Reshaping a minibinder against a deazaflavin-dependent oxidoreductase

The surface this binder covers is a patchwork of helices, strands and loops, where aromatic and methionine side chains lie among charged ones. It belongs to a nitroreductase family deazaflavin-dependent oxidoreductase from a Thermoleophilaceae bacterium. Every structure and binding outcome here is computed, not measured.

The target sequence: MEGPLPEVDPASFSSPFVQRMTKVAMSKPGTWFYMNVGARIDPFLMRVSRGRVDSGLGLMPVCVLTVKGAKSGIERRIQLVYFTDDGDPILMASSFGRPKHPAWYHNVKAASSVSLEAGGRSGRYRAVETEGAERERLYELAKQIYAGYGIYEQRASAVGRTVPVLRMK

The starting binder, a helical protein of 75 residues: MTDEETEKEFKKLFPAMAEELKSLPLDKSDREILRIFVEIFLKEEKNGNEGFIYFDVGFDAFMAYLKEKKKKEKQ

Structure prediction before any mutation:
Amino acid sequence: MEGPLPEVDPASFSSPFVQRMTKVAMSKPGTWFYMNVGARIDPFLMRVSRGRVDSGLGLMPVCVLTVKGAKSGIERRIQLVYFTDDGDPILMASSFGRPKHPAWYHNVKAASSVSLEAGGRSGRYRAVETEGAERERLYELAKQIYAGYGIYEQRASAVGRTVPVLRMK
Amino acid sequence: MTDEETEKEFKKLFPAMAEELKSLPLDKSDREILRIFVEIFLKEEKNGNEGFIYFDVGFDAFMAYLKEKKKKEKQ
């Protein structure tokens, strides 16, 4: 169904229920499930479930980005955390805080538009990279959804990389 | 891939996490999880897919699990 992605307020993810469900996902059986199953079926399950299913728990607001690889021409589906700000989806190119930006970031920047899907909705968007105080404000909101973004930020900073934050219009 | 190859690739890809791992207790099944992570990551990176959020969160959970395991071990 075409339409804007569901609005996601980062503040809704500080609830005790969400925190408790995240703890369950951090068990050893959960990590085996996430790595072995999640890499293969999460993008497919996201399309079918309208963005609700994520490793069986539904604890994070995720979308599926569809973009063609700039070099390969092959269509890619990447599952990403998102939230909305003034109705626009916000994406973080964190990549574990690795020394280099993820390939999807470069592909999105090269494309005139890309597809985002969540909550049974899909739309086409153009990426605008945020800077300065706007970027900092949005990244702090991302940390409310997943504290891991703080870890990624520290790792990236240690190797001279600033995690890009994209506003999708 | 061998344990040595896995460790070498992991250190190249994730230098900060590789440093964190040096002090954590990895048994045989933990090393299997690390190998699976590196193999999937390399395969997906070649295809321009740099992980999926729950694949990534799964590995963050694994690192947290190892830290809890270390607390239970006095060494």

Each candidate carries one or two replacements and is compared with the parent, the best design up to that point.

Problem: What does I33L do in the binder's third helix?

Solution: Predicted binding is about the same, so the parent stays. Ile33 packs against target Lys28, Trp32 and Met35, while leucine keeps only Met35. The other two contacts appear dispensable here.

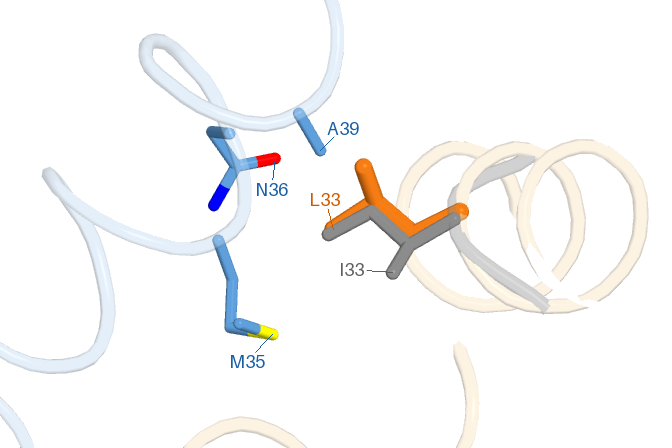
I33L is shown near target Met35, Asn36 and Ala39, with the old binder laid onto the new pose, the old side chain gray, the new one orange and target residues blue. Dashes in these pictures mark polar contacts in a single prediction; only those that persist from model to model count as bonds in the text.

Problem: How does F41Y/E50S fare, in the third helix and the loop after it?

Solution: The pair is predicted to impair binding and is dropped. In the parent, Phe41 rests on target Arg98, and Glu50 touches target Pro102 and hydrogen bonds to the backbone of Ala103. The candidate cannot be placed with confidence, so its contacts offer no explanation.

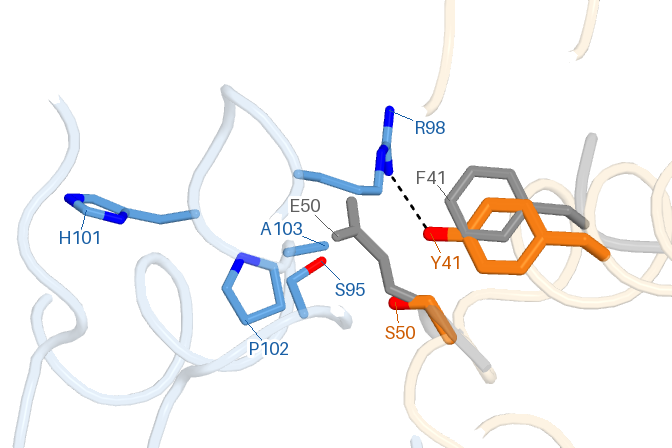
F41Y/E50S is shown with target Ser95, Arg98, Pro102 and Ala103.

Problem: What follows from F14R/E32M, in the first loop and third helix?

Solution: This candidate is predicted to bind more weakly, and its position on the target is uncertain. The parent's Phe14 packs on target Phe96 and Arg98, whereas its Glu32 has no stable partner. Bringing a positive charge near Arg98 may be costly, but the replacements are not separated.

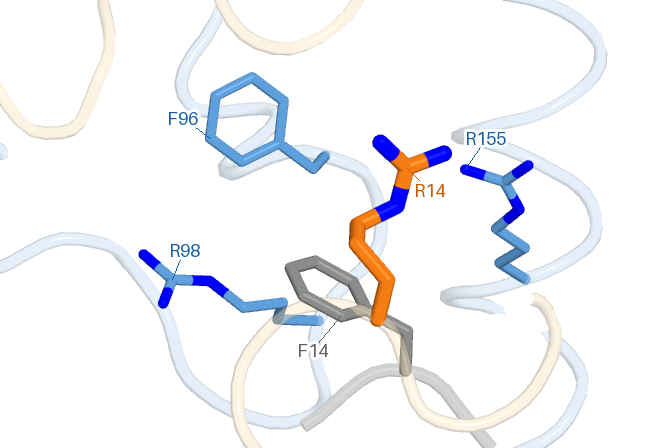
F14R is shown with target Phe96, Arg98 and Arg155.

Problem: And F41L/F59M, which exchanges two helical rings for aliphatic chains?

Solution: The modelled interface deteriorates, and no reliable binding arrangement emerges. The parent sets Phe41 against target Arg98 and Phe59 against target Met35 and Phe96. Either ring could be supplying a flat surface that the substitutes lack.

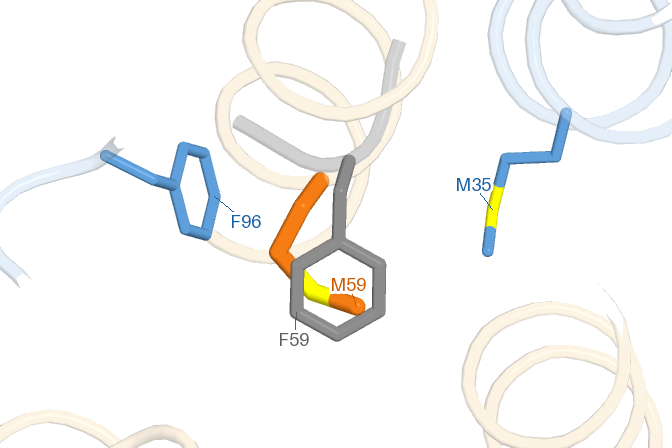
F59M is shown with target Met35 and Phe96.

Problem: What happens with F52S, just before the fourth helix?

Solution: Predicted binding hardly moves, and the parent is retained. Phe52 packs on target Pro43, while serine instead hydrogen bonds to Gln79 on a target strand. The trade of packing for a polar contact seems roughly even.

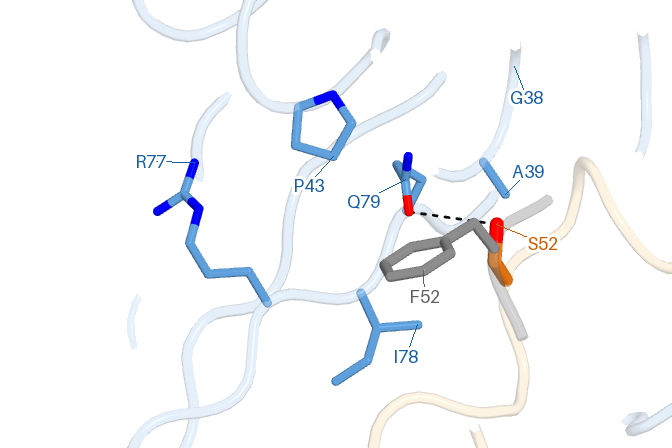
F52S is shown with target Pro43, Arg77, Ile78 and Gln79.

Problem: How does F52N compare at the same position?

Solution: It is predicted to bind more tightly and becomes the parent. Asparagine also exchanges target Pro43 for a hydrogen bond to Gln79. Since serine reaches that partner too, the bond alone cannot explain the gain. The longer amide may offer better geometry.

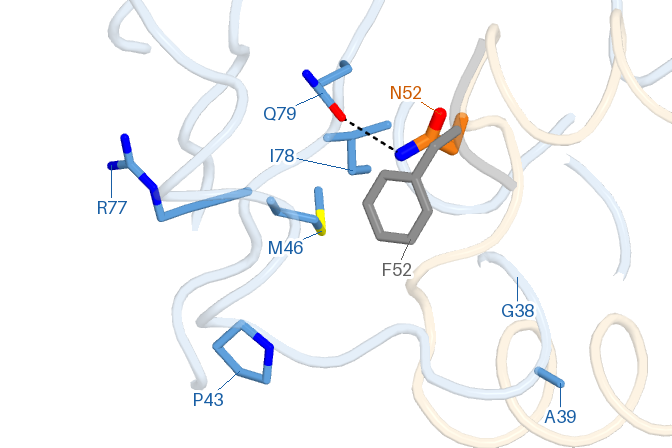
F52N is shown with target Pro43, Met46, Ile78 and Gln79.

Problem: What comes of M17Q/E44Q, in the second and third helices?

Solution: The modelled interface is about as good as before, and the pair is not kept. Gln17 preserves methionine's packing on target Phe96 and Arg155 and adds a hydrogen bond to the Phe96 backbone. Binder position 44 has no lasting contact either way. A long polar chain seems acceptable at 17.

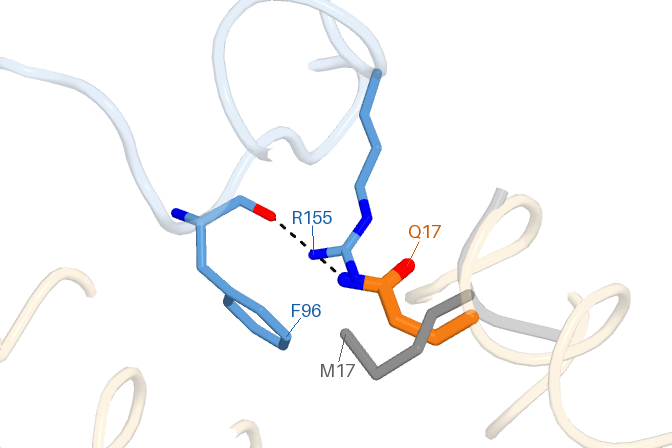
M17Q is shown with target Phe96 and Arg155.

Problem: What is the effect of L13E/G58A, in the first and fourth helices?

Solution: The modelled interface improves greatly, and both replacements are carried forward. Leu13 offers target Arg98 a backbone hydrogen bond, whereas Glu13 forms a salt bridge with it. Gly58 only grazes the target, but alanine's methyl group packs on target Tyr34. The binder's Glu50 also leaves the target's Ala103 backbone to engage Ser95 and Arg98. Charge pairing and snugger packing could both contribute.

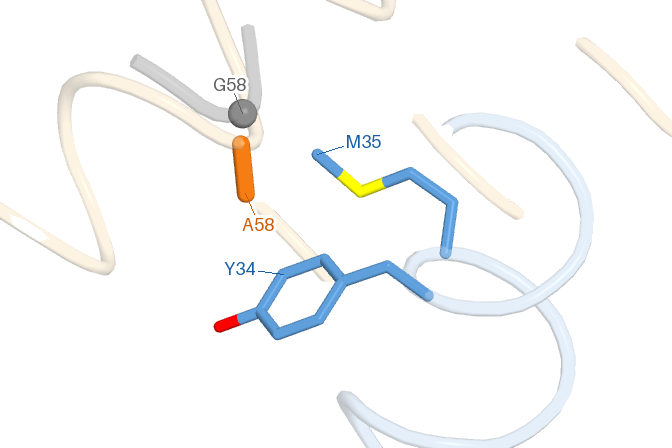
G58A is shown with target Tyr34 and Met35.

Problem: Where does F37I/I53M lead, in the third and fourth helices?

Solution: It is predicted to bind far more weakly. Phe37 packs on target Phe96, but isoleucine touches Met35 instead. Met53 keeps isoleucine's backbone hydrogen bond to target Gln79, losing Leu80 while adding packing on Val62 and Gln79. The lost ring contact is a plausible cause, though the methionine may share the blame.

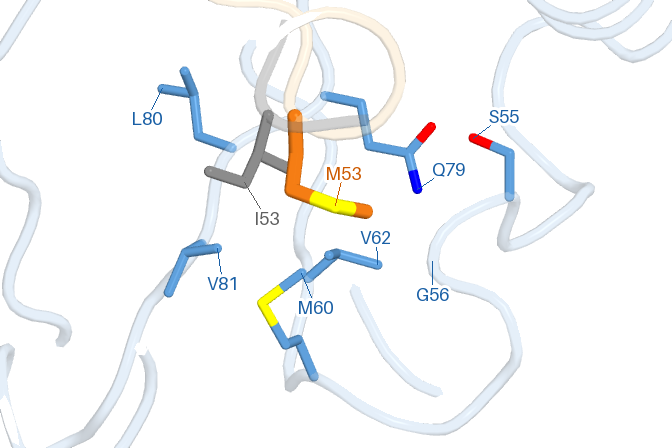
I53M is shown with target Met60, Val62, Gln79, Leu80 and Val81.

Problem: What does M17V do on its own?

Solution: Valine is predicted to impair binding. It still touches target Phe96 and Arg155, so its own contacts do not explain the decline. Given the tolerance for glutamine, this position may prefer a long chain to a short, branched one, which also suits a helix less well.

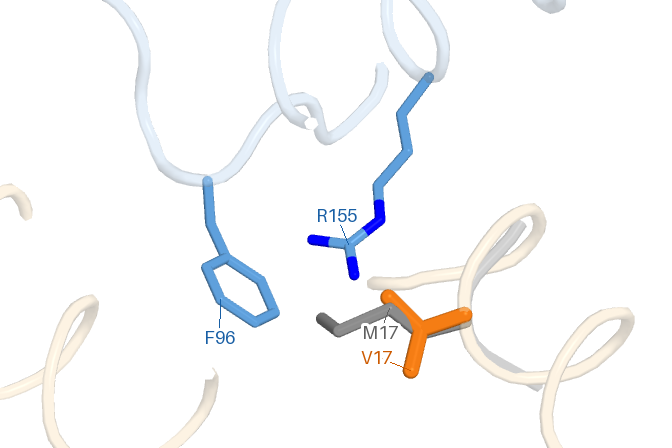
M17V is shown with target Phe96 and Arg155.

Problem: How about F59I, alone in the fourth helix?

Solution: The modelled interface deteriorates sharply. Phe59 spans target Met35 and Phe96, while isoleucine reaches only Phe96. Together with the earlier candidate carrying methionine here, this suggests that the site needs a ring's breadth as well as its hydrophobicity.

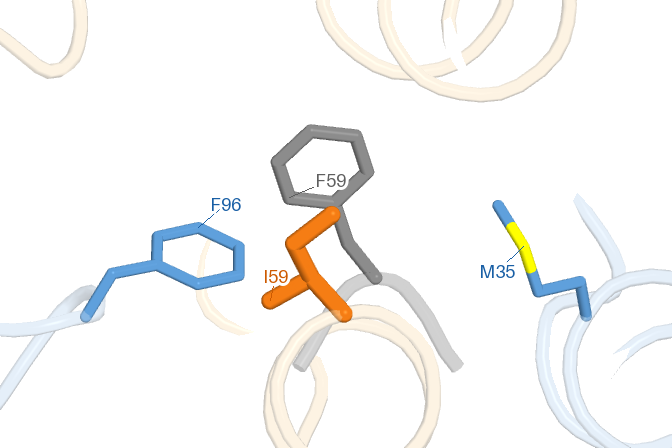
F59I is shown with target Met35 and Phe96.

Problem: What results from A16V/A61G, in the second and fourth helices?

Solution: The pair is predicted to improve binding and gives a new parent. Val16 packs on target Arg155 as alanine does, perhaps covering more of its hydrocarbon stem. Gly61 gives up alanine's contact with target Thr31 and only brushes Met26. The contacts do not reveal which replacement helps.

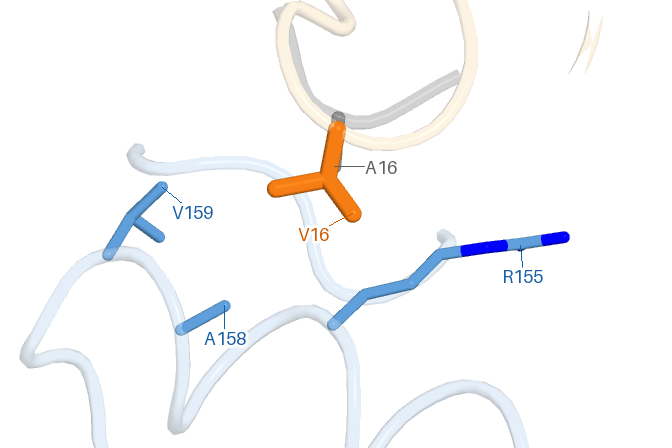
A16V is shown with target Arg155, Ala158 and Val159.

Problem: What if V16Y/I40F puts rings into the second and third helices?

Solution: Binding is predicted to be much weaker. Tyr16 stays against target Arg155, and Phe40, like the isoleucine before it, has only a glancing contact with target Arg40. The binder loses its salt bridges from Glu20 to target Arg155 and from Glu50 to target Arg98. Added bulk at either position may displace them.

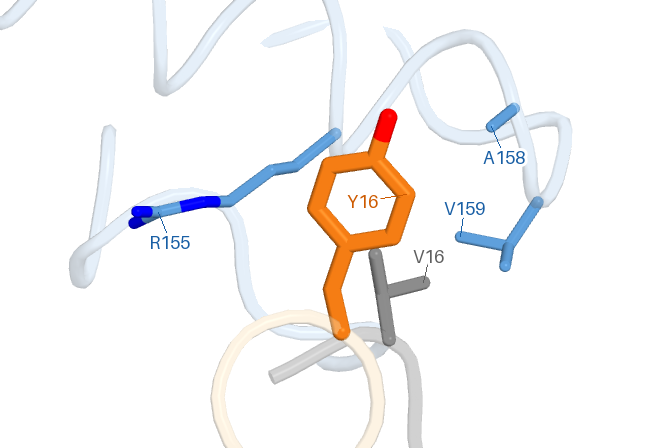
V16Y is shown with target Arg155, Ala158 and Val159.

Problem: How does the fourth helix respond to D60I?

Solution: This replacement is predicted to impair binding severely. Asp60 hydrogen bonds to target Tyr146 and Tyr152. Isoleucine packs on target Ile151 and Tyr152 but cannot accept hydrogen bonds, which probably leaves the two tyrosine hydroxyls poorly satisfied.

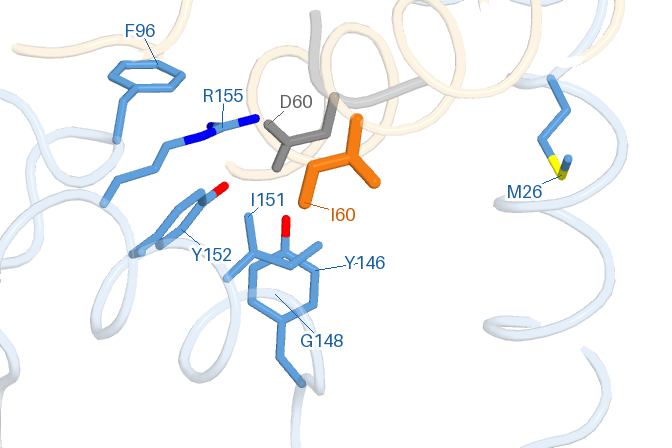
D60I is shown with target Tyr146, Ile151 and Tyr152.

Problem: What about F14I/F37V, which swaps two rings for branched chains?

Solution: The candidate is predicted to bind far more weakly. Ile14 keeps target Phe96 but loses phenylalanine's contact with Arg98. Val37 trades target Phe96 for Met35, as isoleucine does there. Thinner packing around Phe96 is a likely reason, although neither replacement is tested alone.

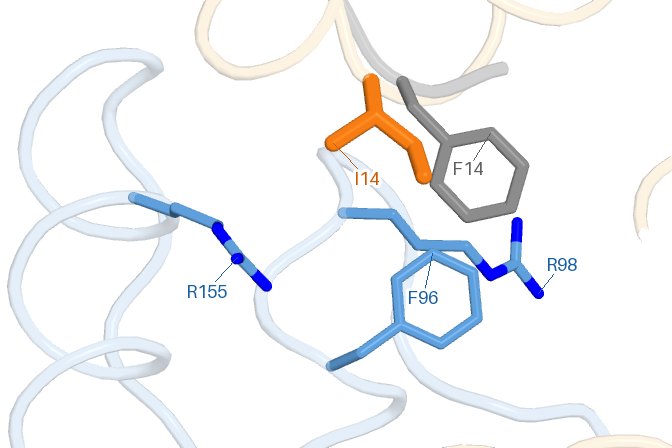
F14I is shown with target Phe96, Arg98 and Arg155.

Problem: What does E50L do in the loop before the fourth helix?

Solution: The modelled interface deteriorates substantially. Glu50 hydrogen bonds to target Ser95 and forms a salt bridge with Arg98. Leucine can do neither and merely skims target Ile78, Arg98 and Trp104. The site appears to need the carboxylate, which the earlier serine also lacks.

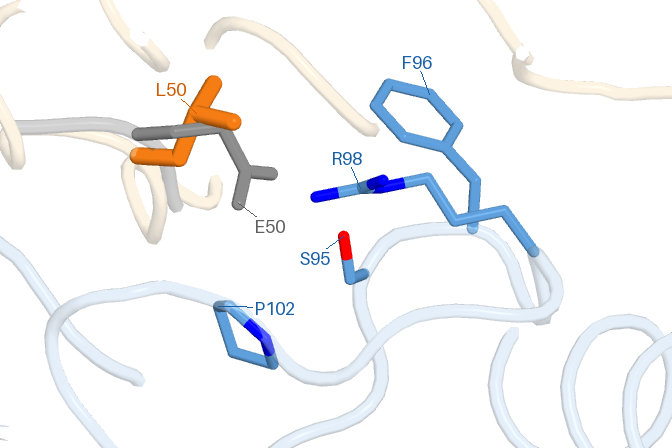
E50L is shown with target Ser95, Phe96, Arg98 and Pro102.

Problem: How does E20Q/F41L turn out, in the second and third helices?

Solution: A large loss of binding is predicted. Glu20 pairs with target Arg155, but neutral glutamine finds no steady partner. Leu41 touches target Phe96 in place of phenylalanine's partner, Arg98. Two arginine contacts go at once, and either could matter.

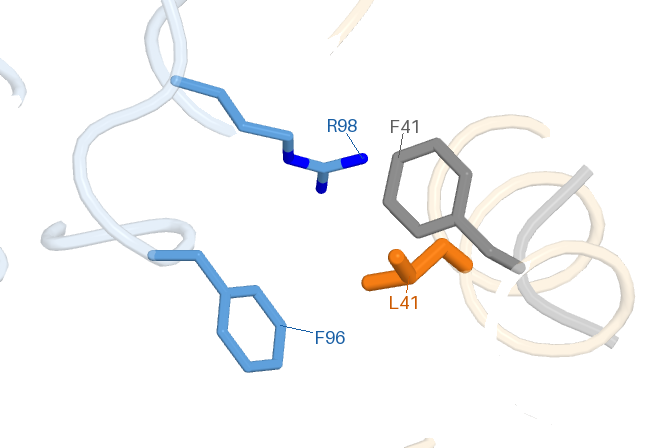
F41L is shown with target Phe96 and Arg98.

The best design overall carries L13E/A16V/F52N/G58A/A61G. It is predicted to bind far more tightly than the starting binder, with a confidently modelled interface.

Its sequence: MTDEETEKEFKKEFPVMAEELKSLPLDKSDREILRIFVEIFLKEEKNGNEGNIYFDVAFDGFMAYLKEKKKKEKQ

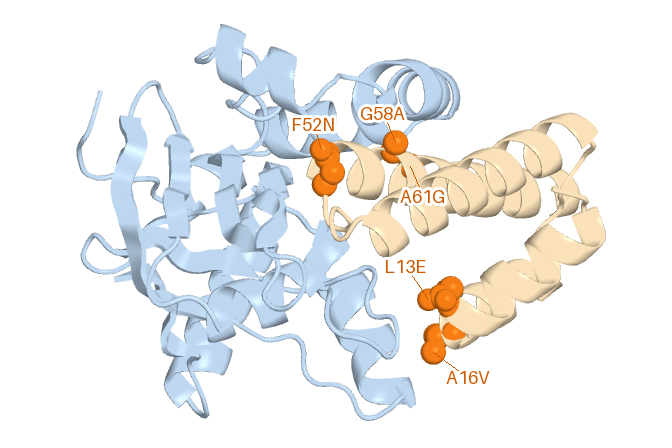
The final complex is shown with the target pale blue, the binder pale orange and side chains that differ from the start as orange spheres.

The predictions favor a binder that surrounds target Phe96 and Arg98 with rings and acids. On the binder, that means phenylalanine at 14, 37, 41 and 59, with the clearest evidence at 59, and glutamates at 13, 45 and 50 facing the arginine, with the clearest evidence at 50. At target Arg155, they favor a modest side chain at binder position 16, a long one at 17 and an acid at 20.

Elsewhere, the favored binder offers Asp60 to target Tyr146 and Tyr152, Asn52 to target Gln79, Ile53 to the target's strands and a small Ala58 to target Tyr34. Some of these preferences rest on paired replacements and remain tentative. The predictions argue against hydrophobic substitutes for the binder's Glu50 and Asp60, valine at 17, aliphatic chains in place of the central rings, and bulky rings at 16 and 40 together.